# An antibody Fv against an XRE family transcriptional regulator

Target, an XRE family transcriptional regulator from the Terrabacteria group: MNKQEFQEKYGMELKIARVRKKLTQEQLAEKIDSSSVYIGYVERGLQCPTIYQFLKIANALNINIKDFFKDFLD

Starting Fv: VH: EVQLVQSGAEVKKPGESLKISCKGSGYTFTYDEVGWVRQMPGKGLEWMGVINPSNSDTRYSPSFQGQVTISADKSISTAYLQWSSLKASDTAMYYCAREGVGEDDGVYITGMDVWGKGTTVTVSS VL: QSVLTQPPSASGTPGQRVTISCSGSSSNSITGGVYWYQQLPGTAPKLFIYRNNERASGVPDRFSGSKSGTSASLAISGLRSEDEADYYCAALDSSLDAIVFGTGTKVTVL

The predicted pose of the binder on its target:
Amino acid sequence: MNKQEFQEKYGMELKIARVRKKLTQEQLAEKIDSSSVYIGYVERGLQCPTIYQFLKIANALNINIKDFFKDFLD
Amino acid sequence: EVQLVQSGAEVKKPGESLKISCKGSGYTFTYDEVGWVRQMPGKGLEWMGVINPSNSDTRYSPSFQGQVTISADKSISTAYLQWSSLKASDTAMYYCAREGVGEDDGVYITGMDVWGKGTTVTVSS
Amino acid sequence: QSVLTQPPSASGTPGQRVTISCSGSSSNSITGGVYWYQQLPGTAPKLFIYRNNERASGVPDRFSGSKSGTSASLAISGLRSEDEADYYCAALDSSLDAIVFGTGTKVTVL
Repeated sequence: MNKQEFQEKYGMELKIARVRKKLTQEQLAEKIDSSSVYIGYVERGLQCPTIYQFLKIANALNINIKDFFKDFLD
Repeated sequence: EVQLVQSGAEVKKPGESLKISCKGSGYTFTYDEVGWVRQMPGKGLEWMGVINPSNSDTRYSPSFQGQVTISADKSISTAYLQWSSLKASDTAMYYCAREGVGEDDGVYITGMDVWGKGTTVTVSS
Repeated sequence: QSVLTQPPSASGTPGQRVTISCSGSSSNSITGGVYWYQQLPGTAPKLFIYRNNERASGVPDRFSGSKSGTSASLAISGLRSEDEADYYCAALDSSLDAIVFGTGTKVTVL
């Protein structure tokens, strides 16, 4: 999986997780002290969050990190 | 039932303004984006742009930037497509579509999963 | 580039397999996955395939999608008369941050 494929898959899984928690992009951005523009870029696969940024998102969405990444490795 | 209901057909003259609407129901309007798609007579689909109704953040195709205005009123679950001065070349079918995450029996579906029936706009003298 | 190129037409007889290609000019042309829409005459488009190869609700399993590099494909196996329609691919162009539709393919059942 190259970087672009990773970002596309990551962004899509994040979008699903956010909608499952019944949050708008703005509400998620507020919870992690970020912007809805940034959340939008990440969800569309245009940016790759740092580990720190991902951990803030995971805490806000109560993501099980192991389950979230289970299909990212071959 | 998740639906997007569009306003009725419009017949206009060049230079007139127009605002057409797209009302969402059966889902939480602010969780997903609403996109607009043009189809000129006998032609293909053209993505015009999209709005996030929760904060009115908009993105436009370069071909439509400055040509139309996309807006929304989240209090009535309605998105709008608007021209300040119509041209004959604006004659087309205009669709709205939900761009986001739909759910069907525990399966999450992405993309433009719900479409309006379209609004025909005819601009002629 | 802001265009996804599709063949203008494709045809087959009932029961045959038809494939429709969708080509971007660069990796920027197909970001966020490839989507396929069916448009029956006089109707709004309908989502058939999302995220390259996932079928939307109610779409028969004879429809399948695939993606490789900057190209994607929609396959219709066991072609039926009701499949006669226009088909559009779509993807995010990452350099434009805008969705781009393909040029469209008219499928004819002979």

The site runs along a target helix bearing E8, M12, K15, I16, V19 and R20, continues through K22 to Q25, and takes in S36, R44 and L46. Binder residues are marked VH or VL; unmarked residues are the target's. Numbering is sequential along each chain, not by an antibody scheme.

Every structure and outcome here is computed rather than measured. Each mutant is made from the running best, initially the starting Fv, and its replacements are kept only if it ranks higher.

## The helix and its flanks

Q: In what direction, if any, would VH T110F move predicted binding?

A: Downward. VH T110, in CDR-H3, rests against M12, and the mutant has no reliable pose. A phenyl ring may be too bulky here.

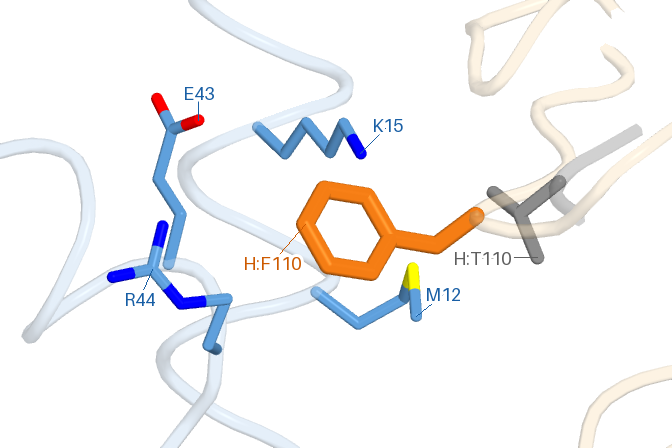
VH T110F overlaid on the earlier pose near M12, K15 and R44, with the old side chain gray, the new orange and target residues blue. Here and below, any dashes link polar atoms that lie close in one sampled model; the description keeps to bonds found in a majority of the models.

Q: Is VH V101I with VL D97T expected to improve, impair or maintain binding?

A: Likely to impair it. VH V101 nestles against K15, I16 and V19, while VL D97 forms a salt bridge with R44 and touches L46. The mutant cannot be placed confidently. Crowding by isoleucine or loss of the negative charge could be responsible.

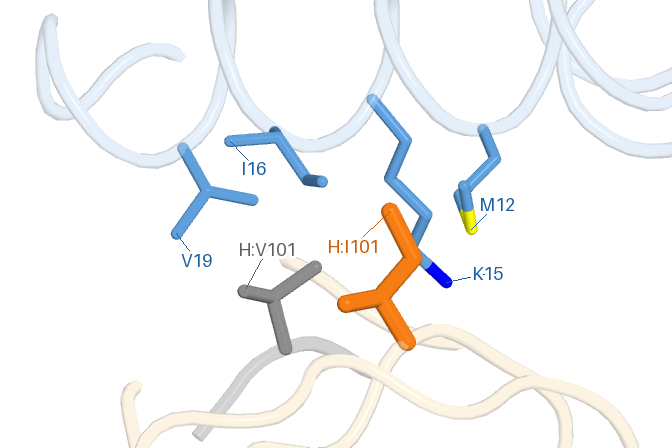
VH V101I with M12, K15, I16 and V19.

Q: Predicted gain, loss or no change from VH Y31F with VL G32P?

A: Loss, with an uncertain pose. VH Y31 lies along K22, L23 and T24 and hydrogen-bonds to the K22 backbone; the VL G32 backbone bonds to E8. Phenylalanine lacks the hydroxyl and proline the backbone NH, so either bond could suffer.

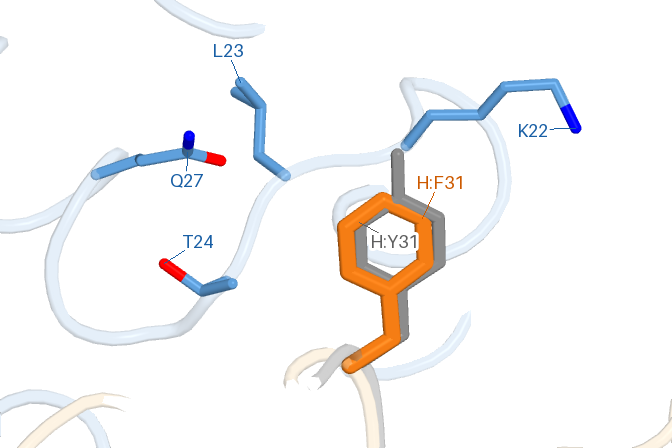
VH Y31F with K22, L23 and T24.

Q: Would ordering VL T31S give me a better predicted binder?

A: No, an equivalent one, so threonine stays. VL T31 leans on E8, whereas serine only grazes Q4 and E8. The methyl group seems to contribute little.

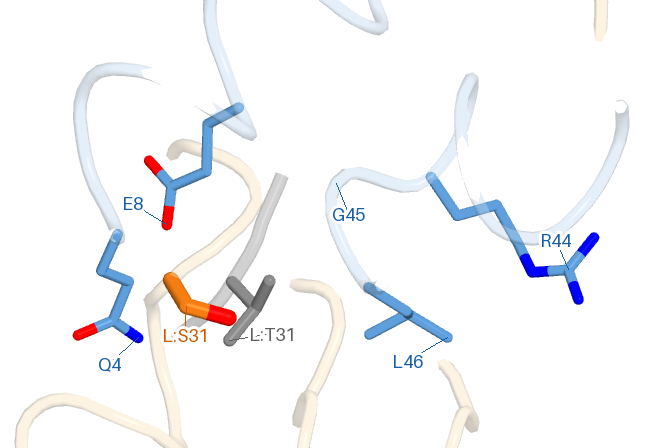
VL T31S with Q4, E8 and R44.

Q: Hypothetically, would VL Y35F make binding worse or better?

A: Worse, by prediction, and no dependable pose emerges. VL Y35, in CDR-L1, has no steady target contact, so the contacts do not explain this.

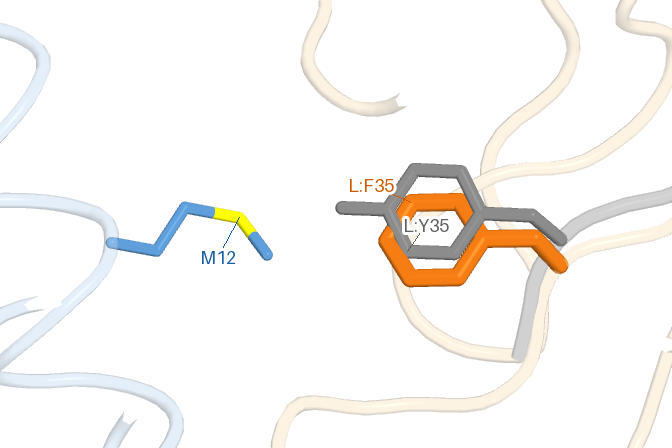
VL Y35F with M12.

Q: How does VH Y31F with VL G32R stack up against the running best on modelled binding?

A: Behind it, with placement unresolved. The tyrosine hydroxyl near K22 again disappears. Arginine might complement E8, but it adds bulk where glycine's backbone approaches that residue. Neither replacement is tested alone.

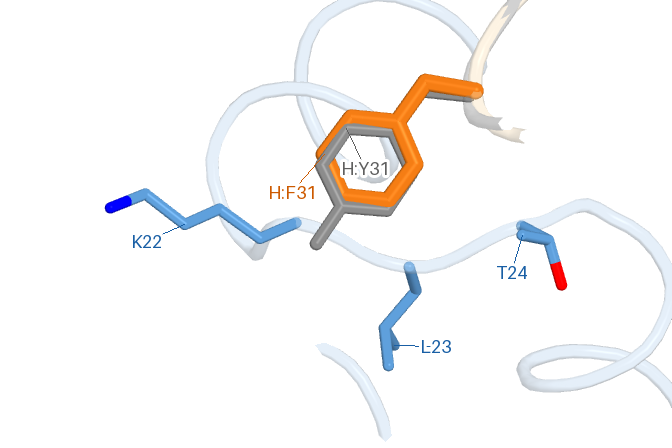
VH Y31F with K22, L23 and T24.

Q: Which way, if any, would VH E99Y with VL T31H move predicted binding?

A: Downward, without a trustworthy pose. VH E99 only brushes K15, and VL T31 sits against E8. The rings may crowd the interface, or the lost charge near K15 may matter.

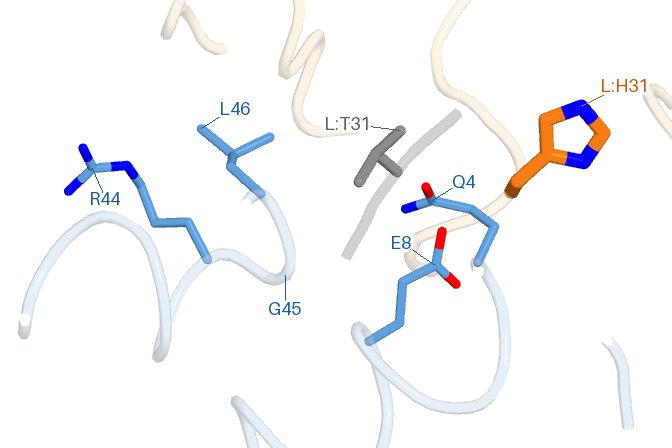
VL T31H overlaid on the earlier pose near Q4, E8 and R44.

## The stretch from K22 to S36

Q: Should VH N52D improve, impair or maintain predicted binding?

A: It likely impairs it, leaving the pose in doubt. VH N52, in CDR-H2, hydrogen-bonds to Q25. Aspartate has a similar shape but is charged and cannot donate a hydrogen bond, which may suit Q25 less.

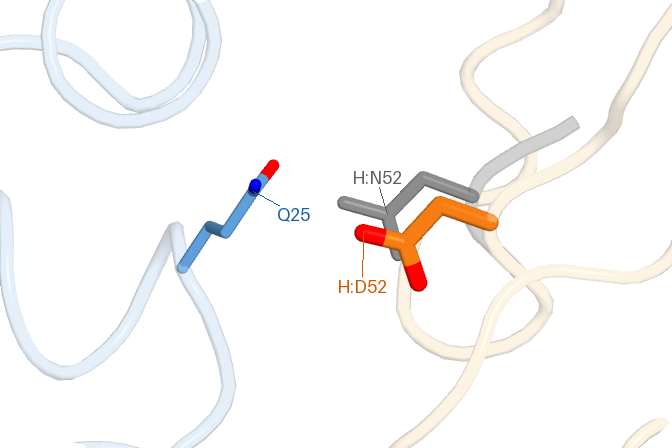
VH N52D with Q25.

Q: Computed gain, loss or no change from VH Y31R?

A: Loss, with no convincing pose. Arginine can donate hydrogen bonds, but may be a poor substitute for the ring lying along K22 to T24.

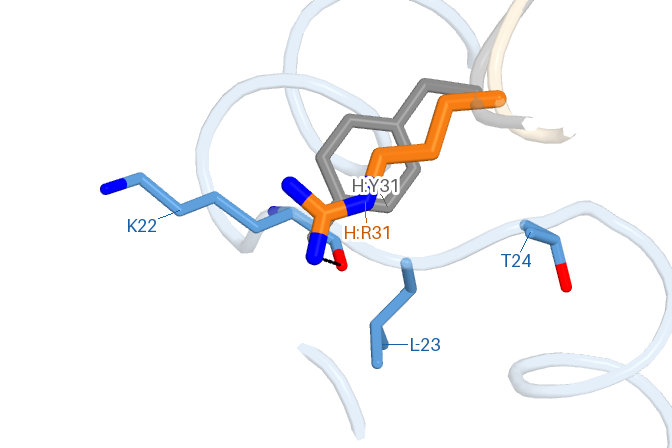
VH Y31R with K22, L23 and T24.

Q: Would ordering VH Y31K give me a better predicted binder?

A: No, a worse one, again without a settled pose. Like arginine, lysine trades the ring and hydroxyl for a flexible cation, plausibly unwelcome beside K22.

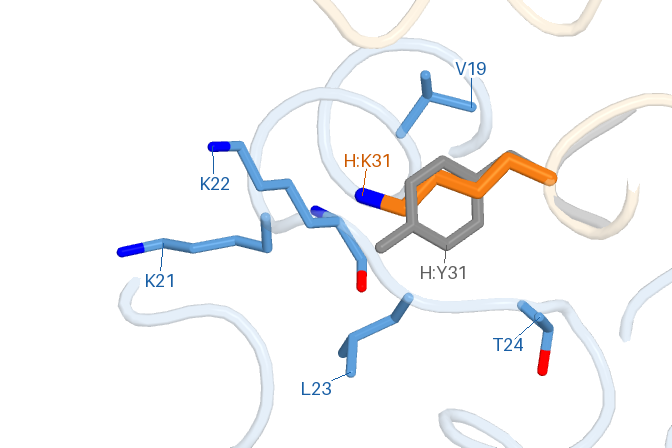
VH Y31K overlaid on the earlier pose near V19, K22 and T24.

Q: Would VH N55D with VL G32E make modelled binding worse or better?

A: Worse, and the pose is unreliable. VH N55 hydrogen-bonds to S36, and VL G32 to E8. Aspartate may disturb the first bond, or glutamate may crowd and repel E8.

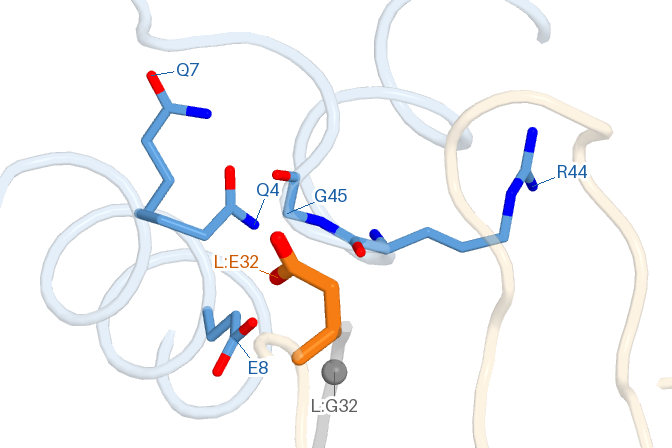
VL G32E overlaid on the earlier pose near Q4, Q7 and E8.

## Around E8 and R44

Q: How does VH G102R with VL G33F compare with the running best on predicted binding?

A: Far ahead, and it becomes the running best. VL G33 hardly reaches E8, but phenylalanine spreads over E5, E8 and K9, and its backbone hydrogen-bonds to E8. These long side chains offer hydrocarbon stems for a ring to cover. Elsewhere, VH E33 gains a salt bridge with R44, VH Y31 reaches V19, and VL L92 shifts from R44 and L46 toward E8.

VH 102 has no steady contact before or after. The contacts thus point to the phenylalanine, though no mutant isolates it.

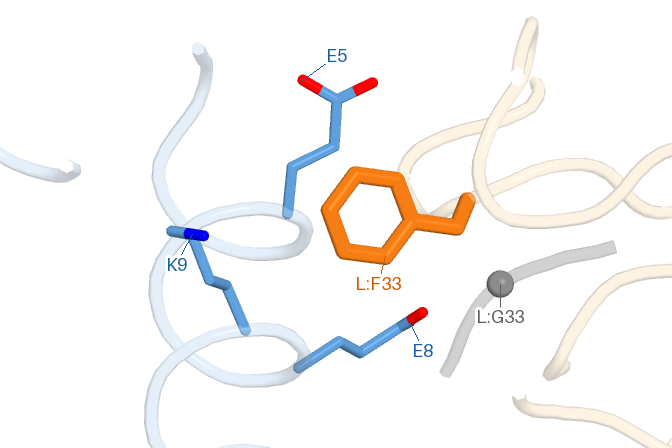
VL G33F with E5, E8 and K9.

Q: In what direction, if any, would VH R59E move predicted binding?

A: Upward, giving a new running best. VH R59 presses against the like-charged R44; glutamate keeps the contact and plausibly relieves repulsion, though it forms no salt bridge. VH D57 gains hydrogen bonds to S36 and the V37 backbone, while VL D97 loses its bridge to R44.

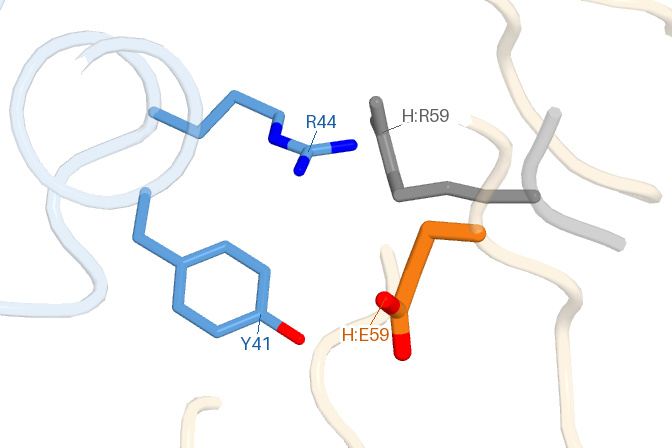
VH R59E with Y41 and R44.

Q: Is VL L92D expected to improve, impair or maintain binding?

A: Likely to impair it severely, with no credible pose. VL L92, in CDR-L3, now lies against E8, G45 and L46. Aspartate removes nonpolar surface and puts a negative charge near E8, both probably costly.

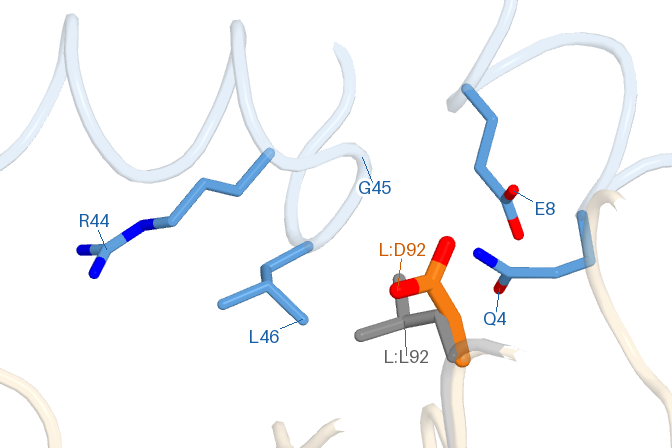
VL L92D overlaid on the earlier pose near E8, G45 and L46.

## CDR-H3 and the second loops

Q: Predicted gain, loss or no change from VH N52D with VH Y108F?

A: Loss. Aspartate gives up the hydrogen bond to Q25 and barely reaches it. Phenylalanine keeps tyrosine's contact with I16 and R20 but loses the hydrogen bond to R20, which gains a salt bridge with VH E103. VH N52D has already ranked lower alone, so the missing hydroxyl need not be the cause.

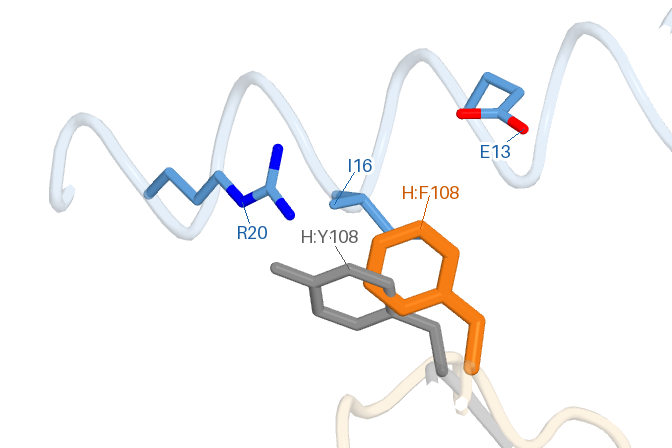
VH Y108F with E13, I16 and R20.

Q: Would ordering VH E59R with VH Y108L give me a better predicted binder?

A: Yes, and both replacements are kept. Leucine leaves I16 and R20 for M12, which VH V101 now also touches, while VH E103 pairs with R20. VH Y31 leaves K22, and its backbone bonds to K15.

The restored arginine again sits by R44. Since glutamate was favored there earlier, closer nonpolar packing around M12 may outweigh that repulsion, but leucine is not tested alone.

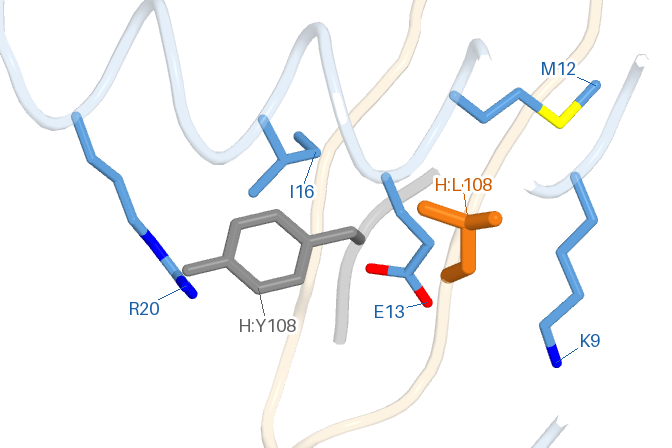
VH Y108L with M12, I16 and R20.

Q: Would VH D105N with VL A56P make computed binding worse or better?

A: Worse, so neither is kept. Neither position contacts the target steadily before or after, which leaves the result unexplained.

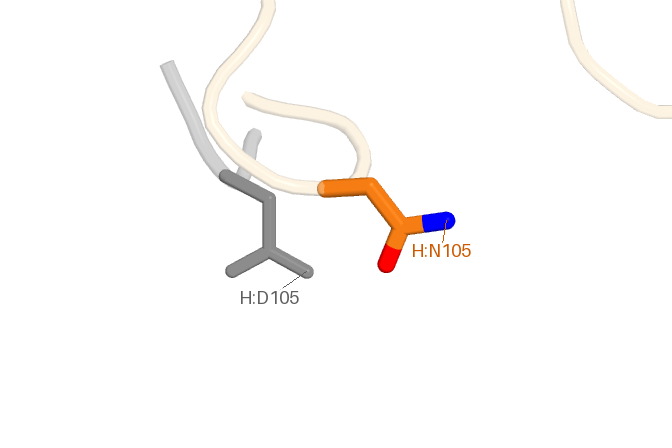
VH D105N, with no target residue close enough to draw.

## What the target wants

The overall best carries VH G102R, VH Y108L and VL G33F. It is predicted to bind far better than the start, with a confidently modelled interface.

Its sequence: VH: EVQLVQSGAEVKKPGESLKISCKGSGYTFTYDEVGWVRQMPGKGLEWMGVINPSNSDTRYSPSFQGQVTISADKSISTAYLQWSSLKASDTAMYYCAREGVREDDGVLITGMDVWGKGTTVTVSS VL: QSVLTQPPSASGTPGQRVTISCSGSSSNSITGFVYWYQQLPGTAPKLFIYRNNERASGVPDRFSGSKSGTSASLAISGLRSEDEADYYCAALDSSLDAIVFGTGTKVTVL

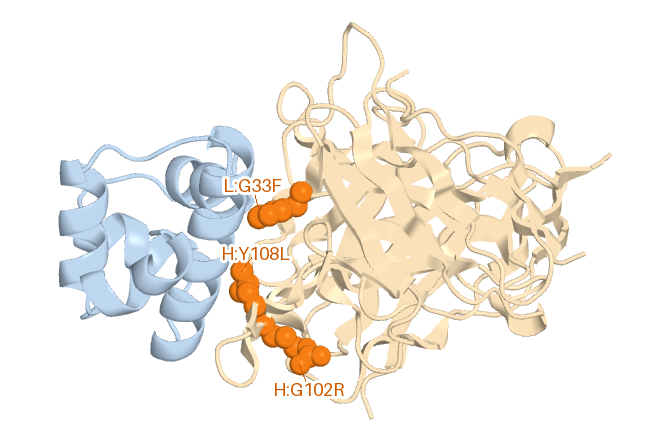
The final complex, with the target pale blue, the binder pale orange and side chains that differ from the start as orange spheres.

The predictions favor nonpolar cover for the helix. VH V101, VH L108 and VH T110 gather around M12, joined by phenylalanine at VL 33, which also spans E5, E8 and K9. Leucine at VL 92 lies against E8, and tyrosine at VH 31 against V19.

Complementary charges surround this core: VH D32 with K15, VH E103 with R20, VH D57 and VL D97 with R44, and VL K67 with E5. Most are untested individually. VH 59 accommodates either charge, with glutamate favored in the only direct comparison, and VL 31 accepts threonine or serine.

The predictions disfavor phenylalanine at VH 110 or VL 35, arginine or lysine at VH 31, and aspartate at VH 52 or especially VL 92. Glycine is the safer choice at VL 32, although its alternatives appear only in paired replacements.